# Fitting a helical minibinder to a bacterial strand surface

The target is a protein from a Flavobacteriaceae bacterium, annotated as nicotinic acid mononucleotide adenyltransferase; the sequence used here may be just one domain. The site is a stretch of β-strands and adjoining loops, where hydrophobic and aromatic side chains lie among lysines.

Target sequence: MKAFFSIVIALFVLTGFAQKQRVDYEKVNKTVKATYYYQDNATIEKVGFFNAKGDIDGTWTSYDLEGKITVIANYKNGKKDGVWQYYKPTVINIVTYKNNKIIAVHKKEVAL

Starting design, a 69-residue minibinder: DSEVLDLLSEISEEKFLAFLDVVNEATDENREEAIAEIEELLGEVARDNPEFSASDLASIGAFFISQMN

In silico complex, binder last:
Amino acid sequence: MKAFFSIVIALFVLTGFAQKQRVDYEKVNKTVKATYYYQDNATIEKVGFFNAKGDIDGTWTSYDLEGKITVIANYKNGKKDGVWQYYKPTVINIVTYKNNKIIAVHKKEVAL
Amino acid sequence: DSEVLDLLSEISEEKFLAFLDVVNEATDENREEAIAEIEELLGEVARDNPEFSASDLASIGAFFISQMN
């Protein structure tokens, strides 16, 4: 009985508390800076830019819940373009894109 | 080669990064297990990308196995 109620309560909590992700927008010259937050509406998940046409553009940085960088991404006019860095505990995966296409894959060891 | 990189561009980012995790954790001691994990991920890619030929999947696998060590 109690285990059944605990499972049901957990399921209702998951479905009952789904909320819109908080996003803050700030106009910066002819671009828009966007800040995405985790479900706590306070911890930054990612920050980046949209160009004047509303396309994802420039450098986008993603963070974990501890505020450590997980991804540094680059876009040009809505397409993956440039060097992307995926942070892992002991390596950084480095992927170079041109117009959404992968053109190089490397890694960099991260010494402790 | 640019042909395999085009194939890699068509798989999901999640799957692509999962392959890289296997490659980065591979050692001489666990190499058979790492290859088996690559083969399991190829099965998932085949289901997600029904347009990929057996040759395409083999090229993807060979690429990541070549990145080990």

All the structures and binding outcomes here come from calculation, and none from experiment. Each variant is built from, and compared with, the best design so far, called the current lead.

## Helices 1 and 2 against the strands

What does L5Y+E13P do? The binder's L5, in helix 1, rests on target I102 and I103. Its E13, in helix 2, forms a salt bridge with target K80 and both packs and hydrogen-bonds with Y86. Predicted affinity falls steeply, and no reliable bound structure emerges. Proline removes the charge and tends to disrupt helices, though the bulkier tyrosine may share the blame.

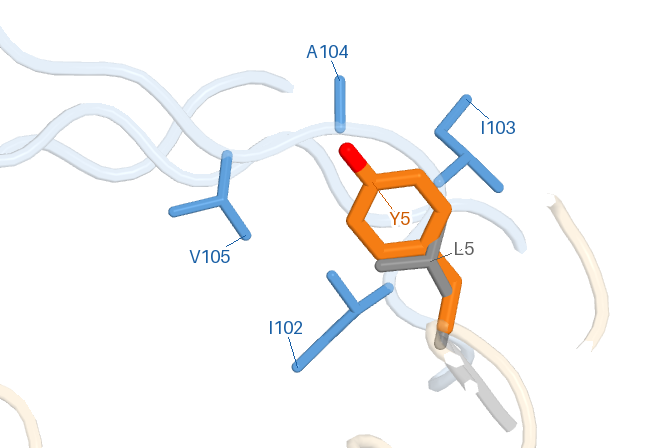
L5Y beside target I102, I103, A104 and V105, with the old side chain gray, the new one orange and the target's residues blue. Each close-up shows one of several predicted models, with close polar atoms joined by dashes; the text goes by what most predictions agree on, which may be fewer bonds.

Is there room for one extra hydroxyl, as in F16Y? The binder's F16 sits against target V95, I102 and V105. The change is strongly disfavored by the calculation, which cannot settle on a placement. Burying a polar group in this greasy patch is probably costly.

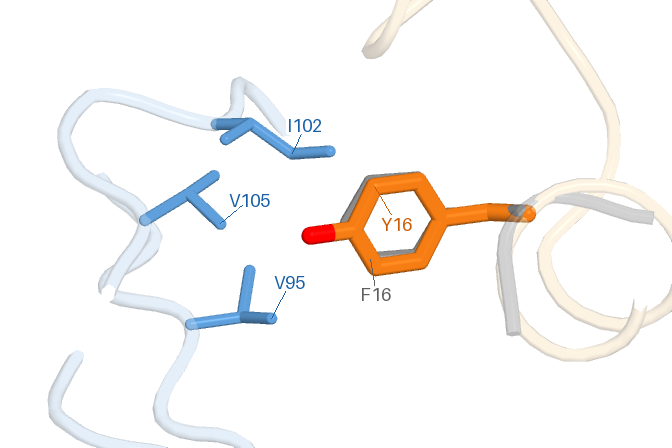
F16Y with target V95, I102 and V105.

How about L17V+L20W? Binder L17 leans on target Y86, and L20 on N93 and V105. Predicted binding is greatly reduced, and the docking becomes uncertain. Valine may be too short and a poor fit for a helix, or tryptophan too large.

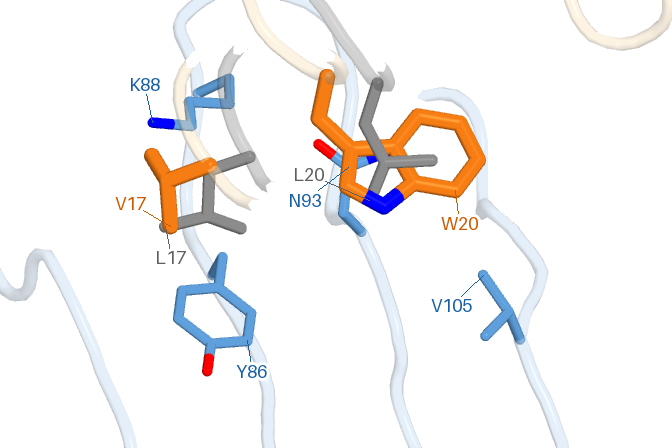
L17V and L20W near target Y86, K88, N93 and V105.

What happens when F16L replaces the ring lying on target V95, I102 and V105? Predicted binding is essentially unchanged. Leucine only grazes V95, Y97 and I102, suggesting that a smaller nonpolar side chain suffices. The current lead keeps F16.

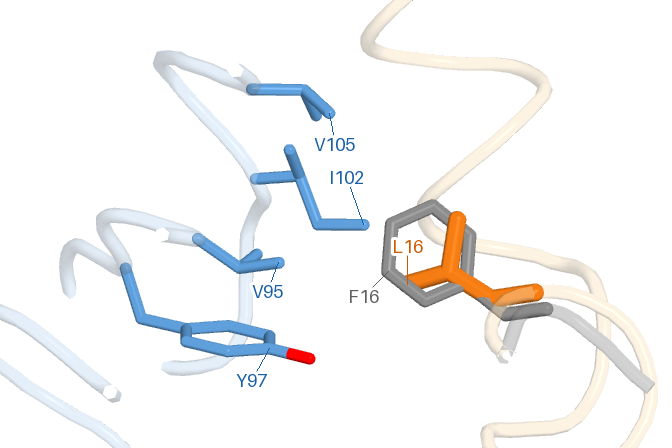
F16L among target V95, Y97, I102 and V105.

## Helix 3 and the hydrophobic patch

Does E40G matter, when the binder's E40 in helix 3 has no lasting contact with the target? Predicted affinity rises, and this variant becomes the current lead. Glycine makes no steady contact either, so the interface offers no explanation.

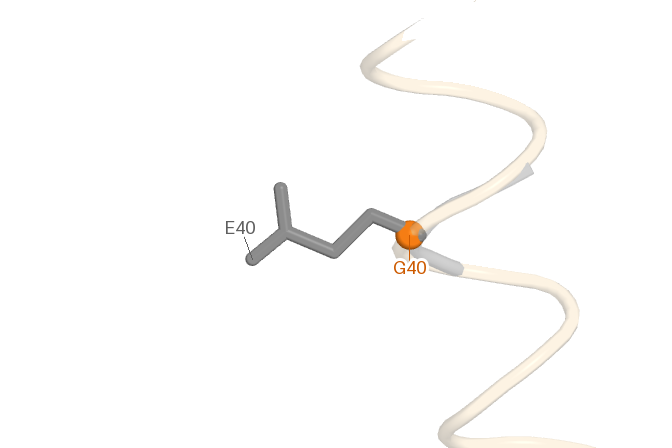
E40G, with no target residue close enough to draw.

How does F16L fare on this background, where F16 still covers target V95, I102 and V105? Predicted affinity again stays about level, and the mutation is not kept. Leucine now packs on V95, apparently an adequate substitute for the ring's broader contact.

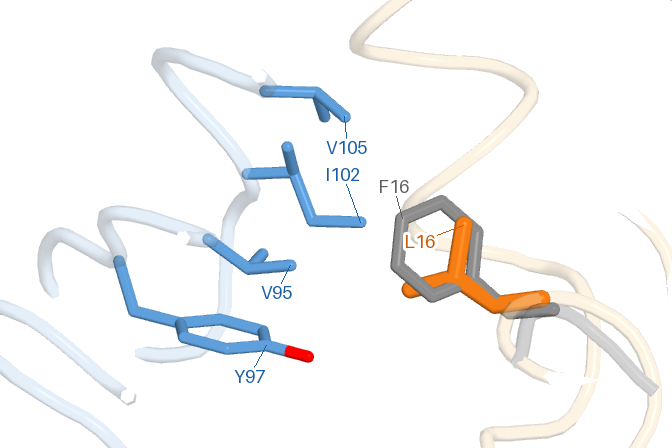
F16L beside target V95, Y97, I102 and V105.

What does L20F do where the binder's leucine meets target N93? It is predicted to impair binding severely. Phenylalanine touches N93 and V105, and binder Q67 gains a backbone hydrogen bond to target K107, so the contacts don't explain the loss. With the tryptophan variant, it hints that large rings fit poorly here.

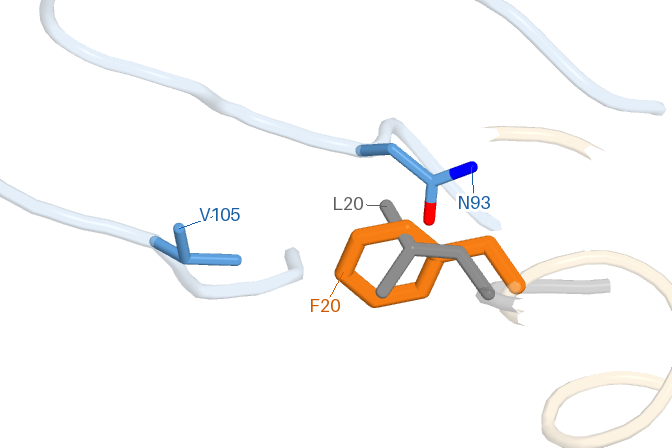
L20F against target N93 and V105.

## The polar residues around the patch

What if E10R reverses the charge of a binder glutamate that forms a salt bridge with target K101? Predicted binding hardly moves. Arginine finds no steady partner, so the bridge seems dispensable, as solvent-exposed ones often are. E10 stays.

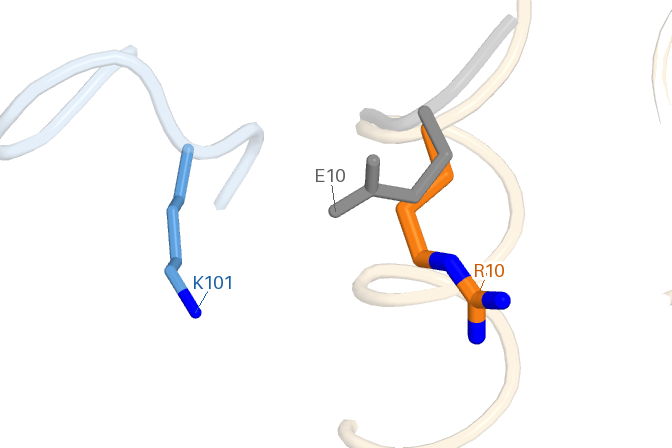
E10R next to target K101.

And what of L8T+E13R? Binder L8 just brushes target I102, while E13 engages K80 and Y86. Predicted affinity is far lower, with no dependable pose. Arginine would put a positive charge beside K80, a plausible cause, although threonine could also weaken helix 1.

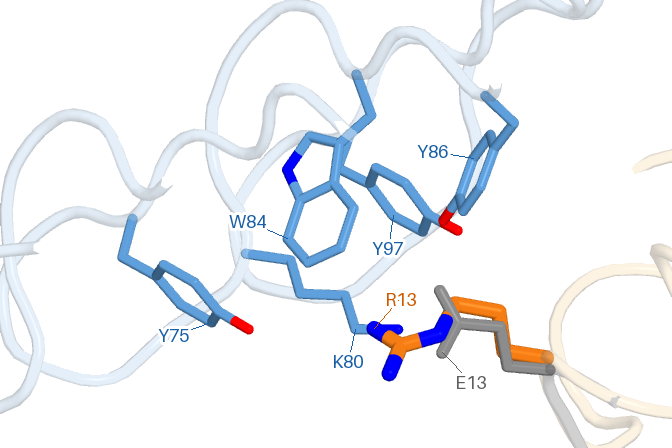
E13R, laid onto the earlier design's pose, with target Y75, K80, W84, Y86 and Y97.

What comes of F16L+N24D? Binder F16 covers target V95, I102 and V105, and N24 packs on V91 and hydrogen-bonds to N93. The pair is favored by the calculation, and both mutations enter the current lead. L16 lightly touches V95, Y97 and I102, while D24 keeps the asparagine's contacts. Since F16L alone is neutral, the gain probably involves the aspartate, whose charge may suit nearby target K88 and K107.

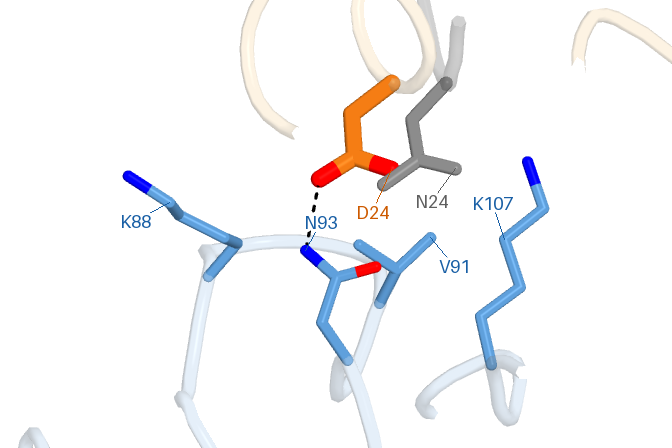
N24D among target K88, V91, N93 and K107.

How does L17Y+D24S compare? Binder L17 rests on target Y86, and D24 holds V91 and N93. Predicted affinity drops sharply. Y17 packs and hydrogen-bonds with Y86, but binder E13 loses both of those interactions, and S24 only skims K88, V91 and N93. The tyrosine may displace E13, while serine gives up both reach and charge.

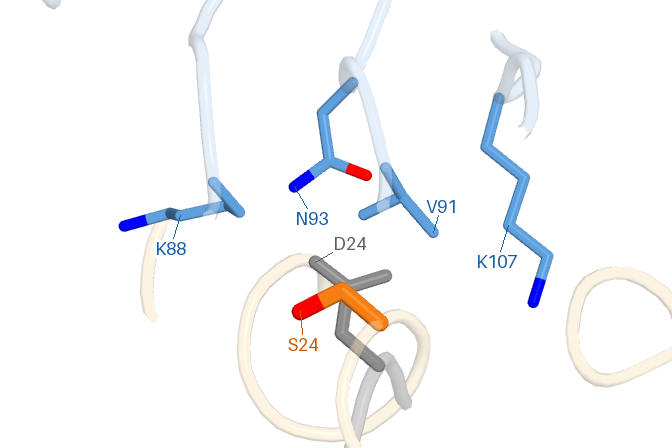
D24S with target K88, V91, N93 and K107.

## Nonpolar contacts and a binder loop

What do two methionines, L16M+F63M, bring? Binder L16 lightly contacts target V95, Y97 and I102, and F63 in helix 4 lies on V105. Predicted binding is reduced. M16 packs on V95, but M63 has no steady contact. Losing the ring against V105 is a reasonable suspect, though the two changes are not separated.

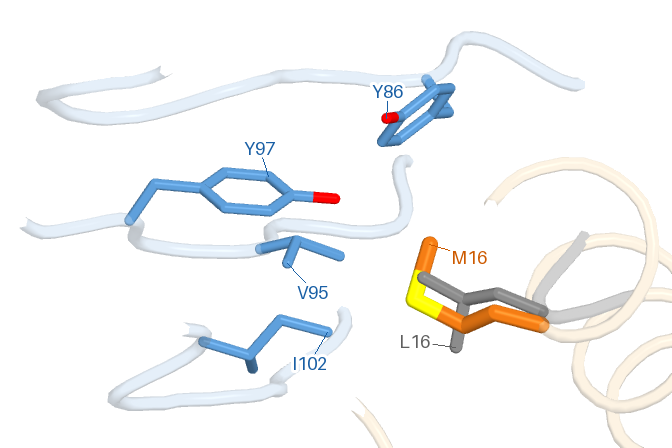
L16M near target Y86, V95, Y97 and I102.

Does D28E register, in a binder loop with no regular target contact? Predicted affinity is about the same, and D28 remains. Glutamate keeps the charge and likewise stays clear of the target.

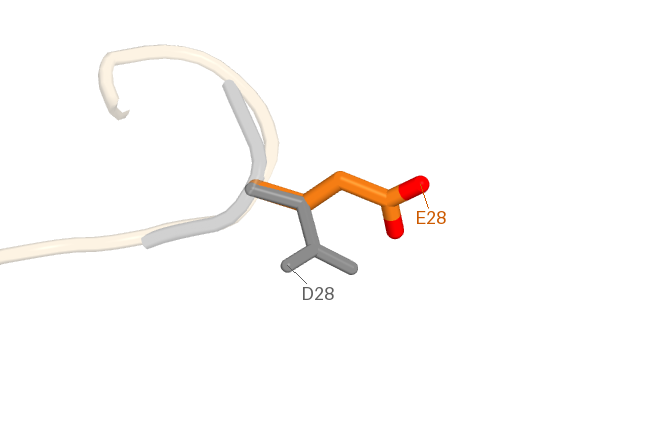
D28E, with no target residue within drawing range.

## Around target Y86 and I102

What is the effect of L17H+D21N? Binder L17 packs on target Y86, and D21 forms a salt bridge with K88. The pair is heavily disfavored by the calculation. H17 still meets Y86, but binder E13 no longer packs there, and N21 offers K88 only a hydrogen bond. A ring at 17 may again crowd E13, and the lost charge could add to the cost.

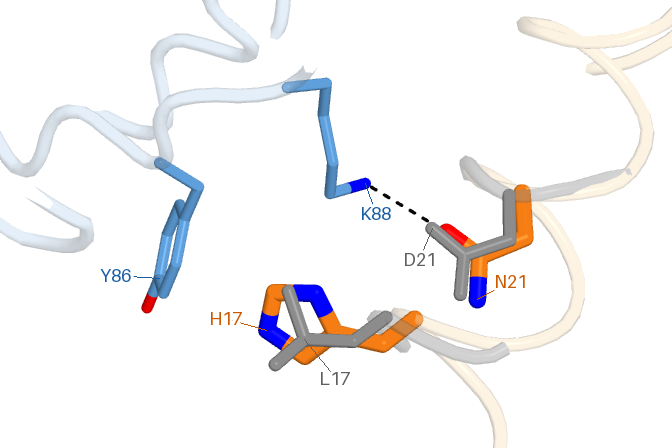
L17H and D21N facing target Y86 and K88.

How does helix 1 respond to L8I+S9F? Binder L8 grazes target I102 and V105, while S9 sits against K101 and hydrogen-bonds to the backbone of I102. Predicted affinity falls a long way, leaving no trustworthy complex. Phenylalanine cannot make that hydrogen bond and probably lacks room so near the strand, though isoleucine may contribute.

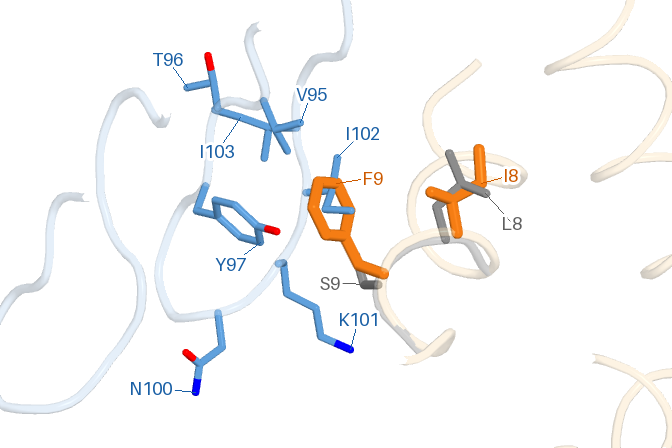
L8I and S9F, laid onto the earlier design's pose, by target V95, Y97, K101, I102 and I103.

Where does E13Q+L16Y lead? Binder E13 links to target K80 and Y86, and L16 just reaches V95, Y97 and I102. The combination is predicted to impair binding greatly, and its placement is unresolved. Tyrosine at 16 is already damaging alone, so this says little about glutamine, although it would forfeit the salt bridge.

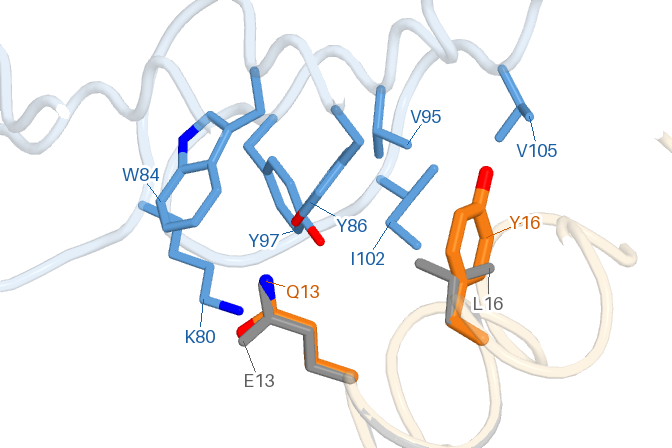
E13Q and L16Y, laid onto the earlier design's pose, with target K80, Y86, V95, Y97, I102 and V105.

## Helices 3 and 4

What do two arginines, E39R+Q67R, change? Binder E39 has no stable target contact, and Q67 faintly touches target V105 and K107. Predicted binding is improved, and the variant becomes the current lead. R39 makes no steady contact, while R67 hydrogen-bonds to the backbone of V105. That bond may help, but neither mutation is tested alone.

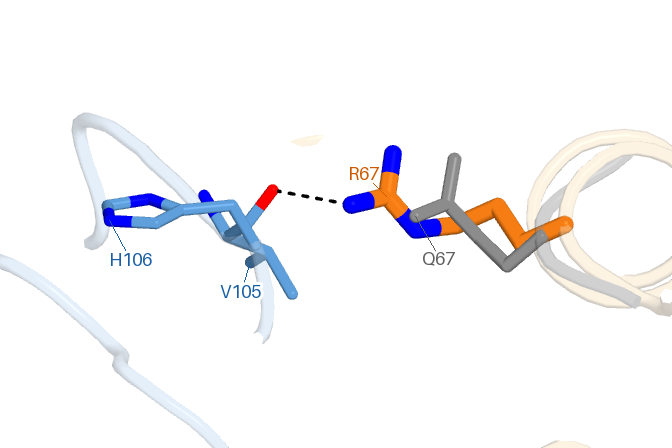
Q67R beside target V105 and H106.

## What this target wants

The best design overall carries F16L+N24D+E39R+E40G+Q67R. Its predicted affinity is much higher than that of the start, and its interface is modelled with confidence.

Final sequence: DSEVLDLLSEISEEKLLAFLDVVDEATDENREEAIAEIRGLLGEVARDNPEFSASDLASIGAFFISRMN

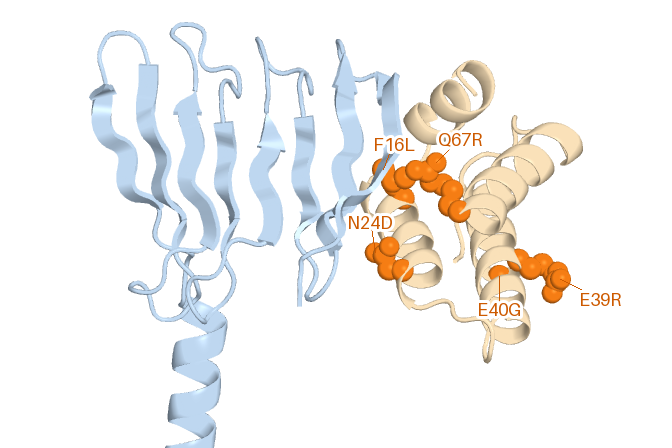
The final complex, with the target pale blue, the binder pale orange and side chains that differ from the start as orange spheres.

The predictions favor a nonpolar center with acidic residues around it. On the binder, that means leucine or phenylalanine at 16 against target V95, and leucines at 5, 17 and 20 against I102 and I103, Y86 and N93, respectively. F63 covers target V105.

Among the binder's polar positions, the favored design has E13 facing target K80 and Y86, D21 paired with K88, and D24 at V91 and N93. Small S9 and long R67 hydrogen-bond to the target's backbone. The E10 salt bridge appears optional, and any benefit from R39 or G40 is unexplained by contacts.

The clearest things to avoid, by these predictions, are tyrosine at 16 and phenylalanine at 20. Paired mutations also argue, less directly, against rings at 17, bulk at 9, methionine at 63 and losing the acids at 13, 21 or 24.